Mutations in an antibody Fv modelled against the ribonuclease P protein component

An asparagine near the end of a helix lay at the centre of the site on the ribonuclease P protein component, with a tyrosine on either side and a strand beginning just beyond. An antibody Fv directed at this site was mutated one candidate at a time, and each candidate was compared with the parent, the best design up to that point. Structures and outcomes alike came from computational prediction, and binding was never measured.

Target sequence: MGRLKAYETLKTTREFSFVYNYAKKWHYEGALVFYNQDSTNKVGFTASKKVGNAIKRNLAKRRLRAIFLEIQHTLDDGVYVFVAKEKIHHLSYDTLKKGILWSMKKMNCVKE

Starting Fv: VH: EVQLVESGGGLVQPGGSLRLSCAASGYSFSFDYIHWVRQAPGKGLEWIGGILADLDSTIFSPKFKGRFTISADTSKNTAYLQMNSLRAEDTAVYYCARESNFQEFDYWGQGTLVTVSS VL: DIQMTQSPSSLSASVGDRVTITCRASSSSKYLRVHWYQQKPGKAPKLLIYSTSTLQSGVPSRFSGSRSGTDFTLTISSLQPEDFATYYCQQFNTPRTFGQGTKVEIK

The predicted pose of the binder on its target:
């Protein structure tokens, strides 16, 4: 089994804004997902203001991160950003994961 | 039904300012870019810039940066184009357009004419 | 920035003709995609094709899009009277850029 890909984390407002400006996106009930094809691997997690206070926003980001870590080996190279939306709090882990995978398929970023 | 309606066009003198509005209906303004595109009489389409209000993100063509500003009021489902230091070459029909998932502009307004003349 | 050079600038054709319009990109990136728009006089542009080859809902199947190298092509397999218009390509991988347009006129 080959080495798992490592993703660098997006950190700055400029990095996130670049993705928002140039990436294709998909609206899912629990999250907005951005994908920009690239030879490098980067990922970012953020939350809509409507998600709630800092505790709720951090929880939402951690849920999206956990899903990404589980599915990353099935994804094409590139830059991903996940934006948690308010309804994420009403979704089970399995429902959220399925919605994210569907969004990735719709954006043609799933291998094969 | 998705609709975009531009307003605020008119006659303005060189050096003047004008603010255009793009009122959206039939969909949530949230998490979608709204773009401004202009077309001078008899000329092609020219992209100005866009805004994704919920993420506080704007993008501009380098040509217009500094003279034009884009803003939005999500409570009114409206985007704005502020144009300053207007010149004769800014005379055009100004369109707003919604960016969809693959950055295609799938809905356009009817356009509003801006005439910059002495 | 990526420049899109659209050709021809105009063409004359008859109903039933096969029409081909090309946009050449200044970049060879395999990730580059274009959108195609139709515009009739006095009207806003209308989306025909997005992501190079995907037909927008409600657009007739006589329209198609493709890529070969740096050339992106819009094809109308059998021109209809309502297809006389100006066509624009658009790229979005850098600040958005439209081609200069191709006017399709009746012969």
């Amino acid at each position: 089994m080959g080495r798992l890909k490592a993703y660098e984390t997006l950190k700055t407002t400029r990095e996130f804004s670049f993705v928002y400006n140039y990436a294709k996106k998909w609206h899912y009930e629990g999250a907005l997902v951005f994908y920009n094809q690239d030879s490098t691997n980067k990922v970012g997690f953020t939350a809509s203001k409507k998600v709630g206070n800092a505790i709720k926003r951090n929880l939402a980001k951690r849920r999206l991160r956990a899903i990404f870590l589980e599915i990353q080996h099935t994804l094409d190279d590139g830059v991903y950003v996940f934006v948690a939306k308010e309804k994420i709090h009403h979704l089970s882990y399995d429902t959220l994961k399925k919605g994210i995978l569907w969004s990735m398929k719709k954006m043609n970023c799933v291998k094969e | 039904e998705v609709q975009l309606v531009e307003s605020g066009g008119g006659l303005v003198q060189p050096g003047g300012s004008l603010r255009l509005s793009c009122a959206a209906s039939g969909y949530s303004f949230s998490f979608d870019y709204i773009h401004w595109v202009r077309q001078a009489p008899g000329k092609g389409l020219e992209w100005i810039g866009g805004i994704l209000a919920d993420l506080d993100s704007t993008i501009f063509s380098p040509k217009f940066k500094g003279r034009f500003t884009i803003s939005a009021d999500t409570s009114k489902n409206t985007a704005y184009l502020q144009m300053n230091s207007l010149r004769a070459e800014d005379t055009a029909v100004y369109y707003c357009a919604r960016e969809s998932n693959f950055q295609e502009f799938d809905y356009w307004g009817q356009g509003t004419l801006v005439t910059v003349s002495s | 920035d990526i420049q899109m050079t659209q050709s021809p600038s105009s063409l004359s054709a008859s109903v039933g003709d096969r029409v081909t319009i090309t946009c050449r990109a200044s970049s060879s990136s395999k990730y580059l995609r274009v959108h195609w728009y139709q515009q009739k006089p006095g009207k806003a542009p209308k989306l025909l094709i997005y992501s190079t080859s995907t037909l927008q809902s409600g657009v007739p199947s006589r329209f198609s899009g493709s890529r070969s190298g740096t050339d992106f092509t819009l094809t109308i397999s059998s021109l209809q009277p309502e297809d006389f218009a100006t066509y624009y390509c658009q790229q979005f991988n850098t600040p958005r850029t439209f081609g200069q347009g191709t006017k399709v006129e009746i012969k």

Numbering is sequential along each chain. Residues marked HC (heavy chain) or LC (light chain) belong to the Fv, and unmarked residues belong to the target. In the starting model, the central asparagine, N21, was reached from both chains. HC CDR3 ran along the strand from K24 to W26, HC CDR1 met H27, and HC CDR2 lay against Y20.

HC D32G + L55M + N101Q, when placed in the parent, seemed strongly unfavorable to predicted binding. HC D32 had hydrogen-bonded to H27, HC L55 had rested against Y20, F34 and V83, and HC N101 had paired backbone to backbone with K25 beside W26. The candidate could not be placed reliably on the target. All three heavy-chain loops had changed together, so no single mutation could be blamed, and the parent was retained.

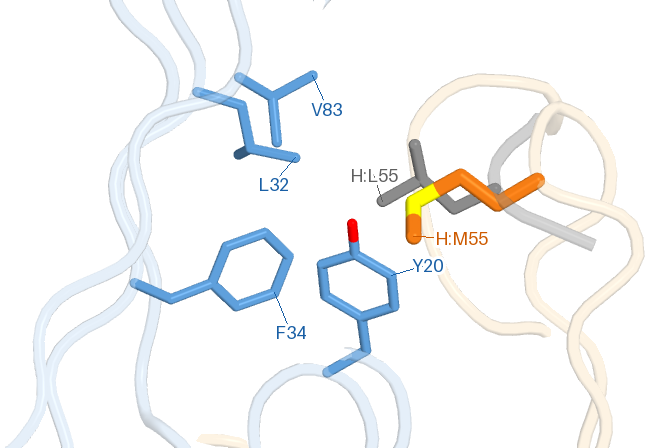
HC L55M laid onto the parent's pose near target Y20, L32, F34 and V83, with the old side chain in gray, the new one in orange and target residues in blue. These views use one predicted model apiece and draw its polar contacts as dashes; some don't hold up in repeat predictions, and the text doesn't count them.

The HC L52Y variant was predicted to lose much of its affinity and was set aside. The leucine, in CDR2, had only grazed Y20 and F34, yet with tyrosine there no dependable complex emerged. The loss of such slight contacts did not explain the result, although the larger ring may have been hard to accommodate in this parent.

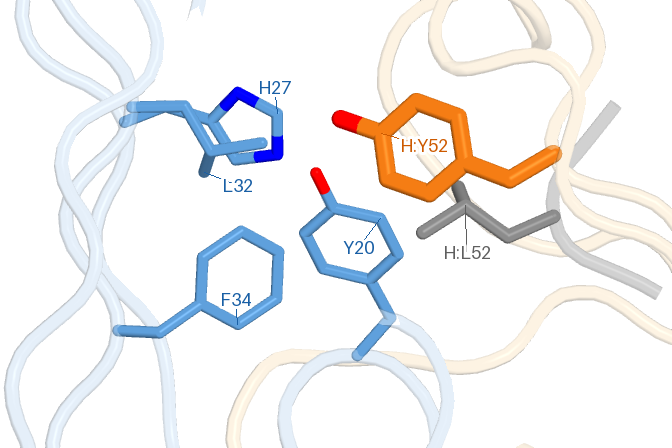
HC L52Y with target Y20, H27, L32 and F34.

LC R96I was classed by the prediction as sharply affinity-lowering and was also dropped. The arginine, in CDR3, had hydrogen-bonded to the backbone of N21, and the position of the Fv became uncertain without it. Backbone carbonyls near the end of a helix often lack partners, and a short hydrocarbon side chain probably could not replace a long donor that reached one.

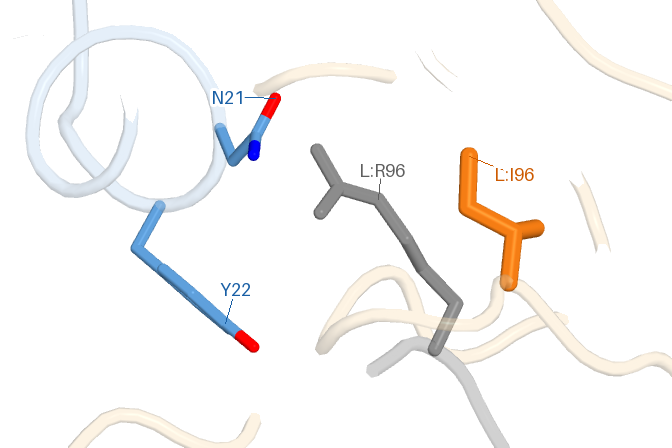
LC R96I with target N21 and Y22.

Under HC F31D + L55A + S100K, the modelled interaction was heavily disfavored, and the parent stood. HC F31 had lain against H27, L32, S48 and K85 and bonded to H27 through its backbone, while the backbone of HC S100 had bonded to K25. No credible binding arrangement was found. Removing the ring and shortening HC L55 stripped away hydrophobic surface, and the new lysine could have been repelled by K25, but these effects were not separable.

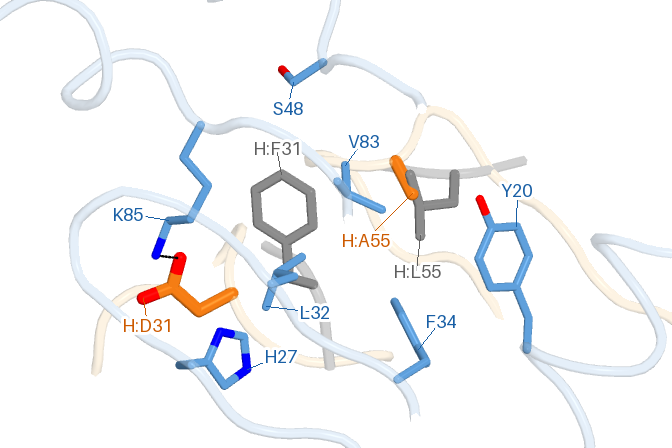
HC F31D + L55A with target Y20, H27, L32, F34, S48, V83 and K85.

HC D32H appeared inconsequential for predicted binding and was not adopted. The histidine leaned against H27 in place of the aspartate's hydrogen bond. Elsewhere, HC D54 gained a hydrogen bond to S48 and HC N101 gained one to H27, while HC S100 lost its backbone bond to K25. These changes may have roughly cancelled, which suggested that the original bond to H27 was replaceable.

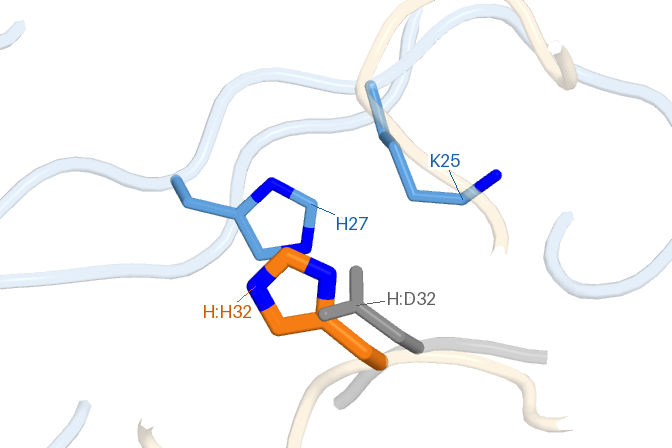
HC D32H with target K25 and H27.

The HC Q103W variant was expected to bind far more weakly and was rejected. The glutamine, in CDR3, had hydrogen-bonded to the backbones of N21 and Y22 and lain against Y22. With tryptophan, the Fv found no well-defined seat on the target. A slim, flexible amide probably suited the end of the helix, where a rigid indole would be both too bulky and unable to reproduce the bonding.

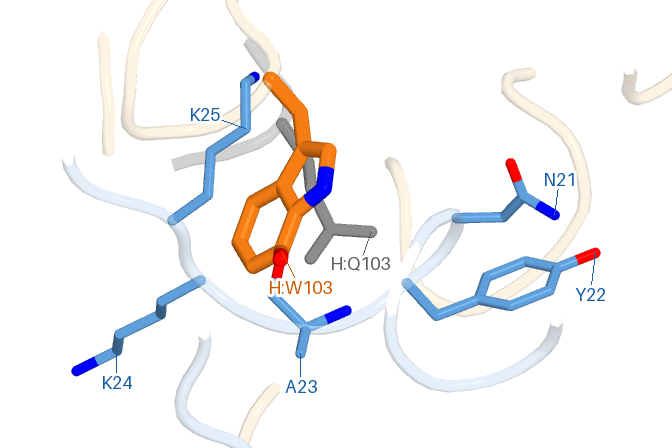
HC Q103W with target N21, Y22, A23, K24 and K25.

HC L52Y + HC E99N + LC F92Y was predicted to be strongly affinity-enhancing and became the parent. The mutated residues themselves explained little. HC Y52 made no persistent contact, HC N99 only brushed K25 where the glutamate had formed a salt bridge, and LC Y92 stayed as marginal to Y22 as the phenylalanine had been.

The surrounding interface, however, had shifted. HC D54 gained a salt bridge with K85, while HC F31 left L32, and the hydrogen bonds from HC D32 to H27 and from HC Y33 to N21 disappeared. The gain may have reflected a resettling of the Fv, and it could not be credited to any one mutation. Because HC L52Y had fared badly alone, its effect evidently depended on the accompanying changes.

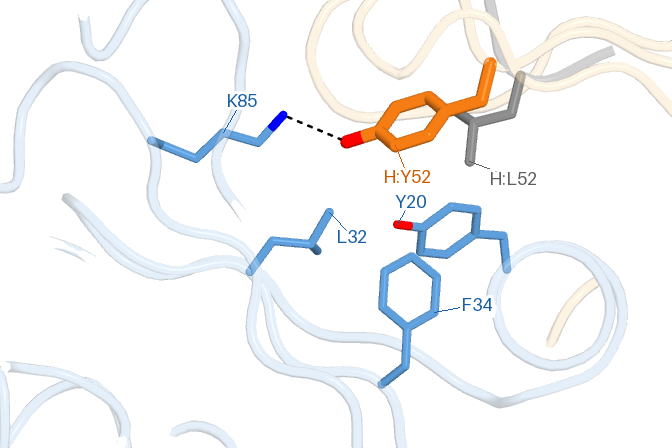
HC L52Y with target Y20, L32, F34 and K85.

With LC T94Y, the computed interaction was clearly favored, and this candidate became the parent in turn. The threonine, in CDR3, had scarcely reached Y22, whereas the tyrosine lay against F18, a turn earlier in the helix. HC I59 also came to rest on F18, HC S57 gained a hydrogen bond to S17, and HC L55 met S48. The longer aromatic side chain probably covered an exposed hydrophobic ring and helped seat HC CDR2 along the helix.

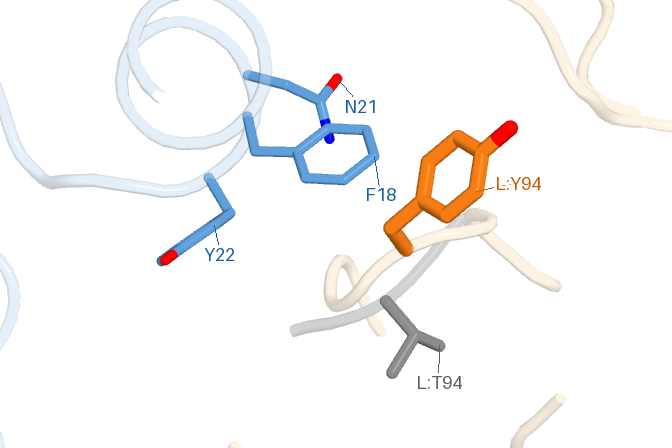
LC T94Y with target F18, N21 and Y22.

Placed in this new parent, HC D54A seemed highly unfavorable to modelled binding and was discarded. The aspartate, in CDR2, had touched and hydrogen-bonded to S48 and formed the salt bridge with K85, both loop residues. Alanine held no lasting contact. HC L55 also lost S48, and HC N101 lost a hydrogen bond to the K25 backbone. The carboxylate thus appeared to anchor the loop in a lysine-rich corner of the site.

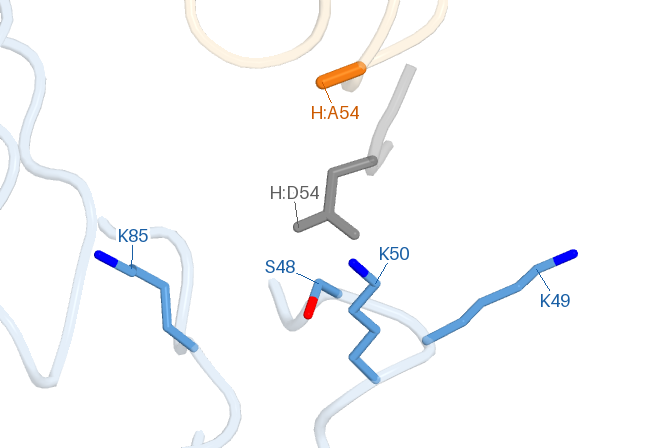
HC D54A with target S48, K49, K50 and K85.

The HC I59V + HC S100D + LC R96E variant was predicted to lose a great deal of affinity, leaving the parent in place. HC I59 had contacted F18 and N21, the HC S100 backbone had bonded to K25, and LC R96 had by now bonded to both the side chain and the backbone of N21. The prediction settled on no trustworthy complex. Glutamate could not donate hydrogen bonds as arginine had, a plausible cause given LC R96I, though the other mutations may have contributed.

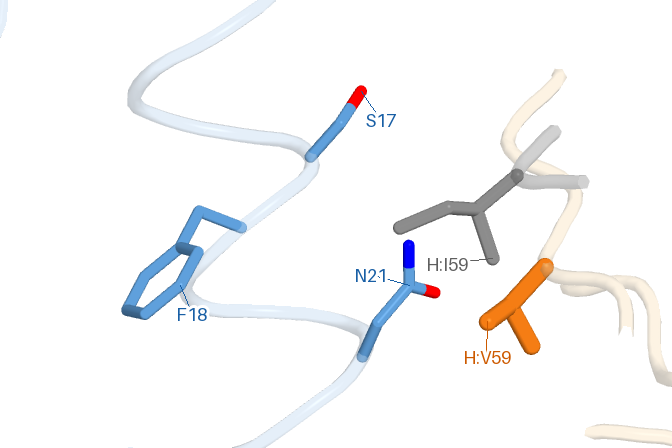
HC I59V with target S17, F18 and N21.

HC D54E + HC F102Y + LC R96Y was likewise computed to be strongly affinity-lowering and was not kept. HC F102, in CDR3, had lain against K24 and W26, and the other two positions had held S48, K85 and N21. The binding mode was left unresolved. The heavy-chain changes were chemically conservative, but with LC R96 replaced as well, the candidate could not show whether either was tolerable.

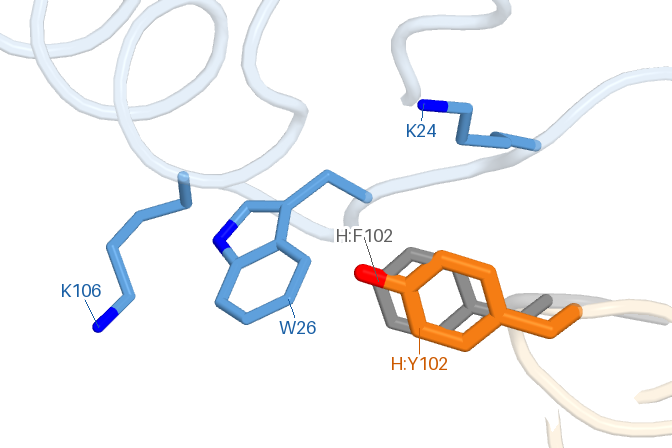
HC F102Y with target K24, W26 and K106.

Under HC Y33I + I59S + F102Y, predicted binding was greatly disfavored, and the parent was unchanged. HC I33 reached Y20 where the tyrosine had made no stable contact, but HC S59 kept only N21 and lost F18, and HC Y102 kept only K24 and lost W26. New contacts from the HC F31 backbone to H27 and from HC Y52 to F34 came with the loss of the HC D54 salt bridge, the HC L55 contact with S48 and the HC S100 bond to K25. Poorer coverage of F18 and W26 was one possible explanation, although no mutation was isolated.

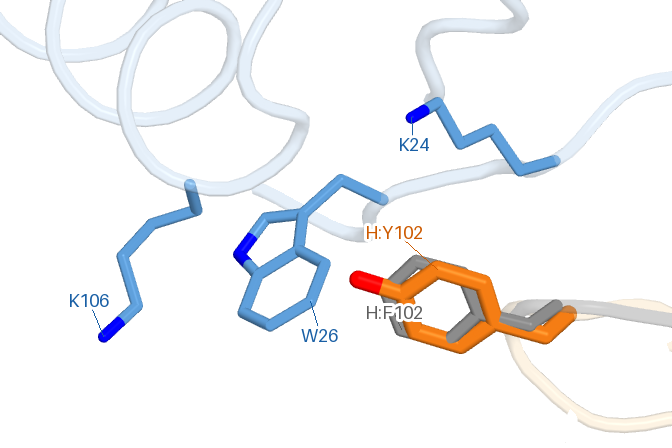
HC F102Y with target K24, W26 and K106.

HC F31H appeared markedly unfavorable to predicted binding and was not carried forward. Both rings lay against H27, so the local contact did not account for the result. The losses were in CDR2, where HC L55 left S48, HC S57 lost its bond to S17 and HC I59 left F18. A nonpolar ring in CDR1 may have helped set the angle of the whole domain, which would also fit the outcome of the candidate containing HC F31D.

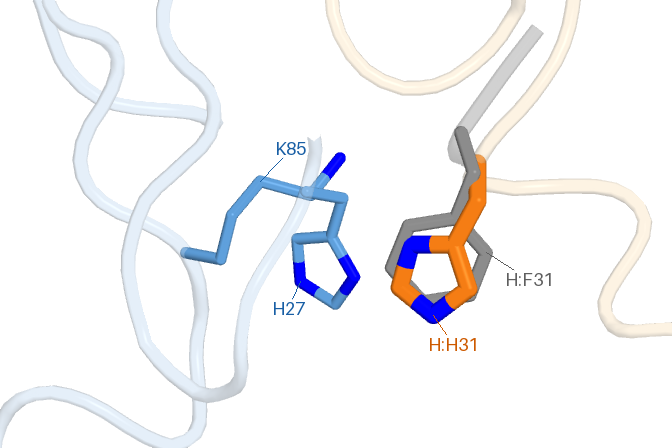
HC F31H with target H27 and K85.

The HC D32L + H35F + N99S variant was expected to give up much of the parent's affinity and was rejected. In this parent, HC D32 had formed a salt bridge with K25, and HC N99 had bonded to that lysine through both backbone and side chain. Leucine made no sustained contact, serine kept only the side-chain bond, and position HC 35 remained at the fringe of N21. HC Y33 gained a bond to H27, but HC D54 lost K85, HC I59 lost F18 and HC N101 lost a bond to the K25 backbone. Thinning the polar network around K25 may have loosened the wider interface.

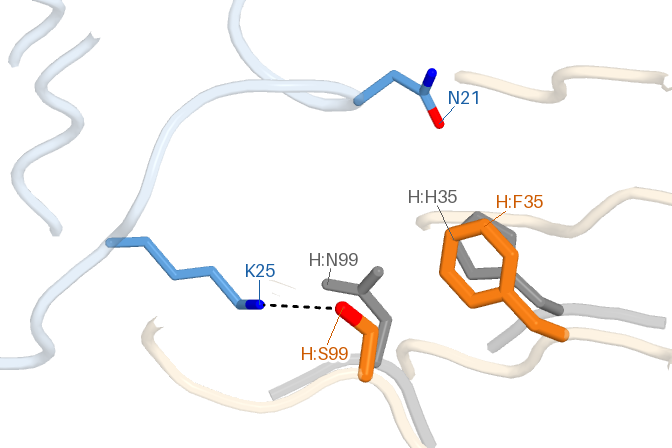
HC N99S + H35F with target N21 and K25.

HC Y33E + D56E + S100N was predicted to be severely affinity-lowering, and the parent was again retained. HC Y33 had lacked a consistent partner, HC D56 had rested against K49, and HC S100 had bonded to K25 through its backbone. The candidate could not be positioned with any certainty, and the old contacts offered no clear reason. Added negative charge was evidently not sufficient, even against a basic target.

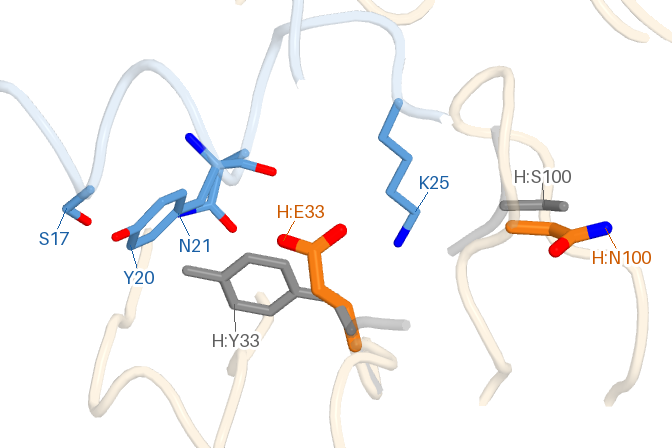
HC Y33E + S100N with target S17, Y20, N21 and K25.

With HC D54Q, the modelled interaction was strongly disfavored, and the mutation was not taken up. Glutamine only skimmed S48 and had no salt bridge with K85. HC L55, HC S57 and HC I59 lost their respective contacts with S48, Y20 and F18. In exchange, HC Y33 met N21 and bonded to the Y20 backbone, and HC N101 lay against K25. Together with the alanine and glutamate candidates, this suggested a need for negative charge and perhaps short reach, although glutamate was never tested alone.

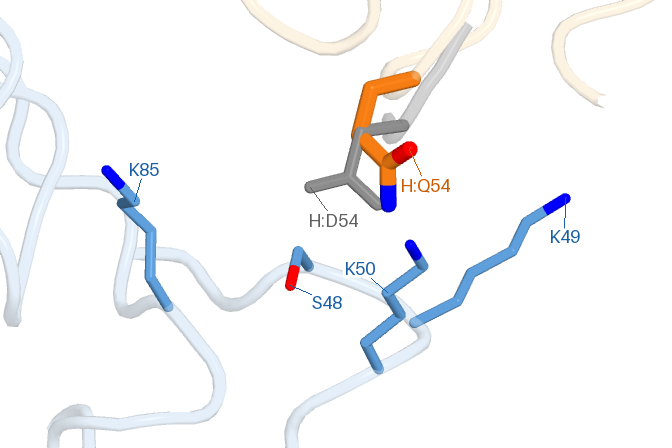
HC D54Q with target S48, K49, K50 and K85.

The best design overall carried HC L52Y + HC E99N + LC F92Y + LC T94Y. It was predicted to bind far better than the starting Fv, and its interface was modelled with confidence. In that model, HC Y52 lay against Y20, and the backbone of HC S30 bonded to K85.

Final Fv: VH: EVQLVESGGGLVQPGGSLRLSCAASGYSFSFDYIHWVRQAPGKGLEWIGGIYADLDSTIFSPKFKGRFTISADTSKNTAYLQMNSLRAEDTAVYYCARNSNFQEFDYWGQGTLVTVSS VL: DIQMTQSPSSLSASVGDRVTITCRASSSSKYLRVHWYQQKPGKAPKLLIYSTSTLQSGVPSRFSGSRSGTDFTLTISSLQPEDFATYYCQQYNYPRTFGQGTKVEIK

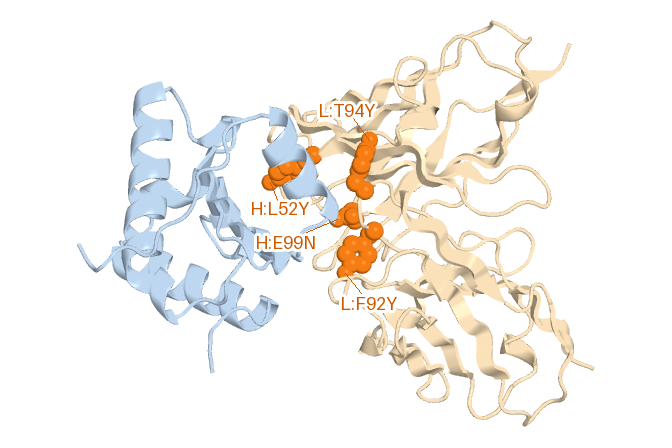
The final complex, with the target in pale blue, the Fv in pale orange and the side chains that differ from the start as orange spheres.

Overall, the predictions favored an aspartate at HC 54 facing S48 and K85, and slender hydrogen-bond donors, HC Q103 and LC R96, at the helix end around N21. They also favored a tyrosine at LC 94 over F18 and a phenylalanine at HC 31 against H27. Each of these preferences was supported by a single-mutation candidate. Less directly, they favored hydrophobic side chains at HC 55, HC 59 and HC 102 against Y20, F18 and W26. The same held for polar partners for K25, supplied by HC D32, HC N99 and the HC CDR3 backbone.

The predictions argued against neutralizing HC 54, putting hydrophobic or bulky residues in place of the donors at the helix end, making HC 31 polar, or introducing HC Y52 on its own into the starting Fv. The most favored designs covered the target's exposed aromatic rings while placing charges and hydrogen bonds where specific partners lay within reach.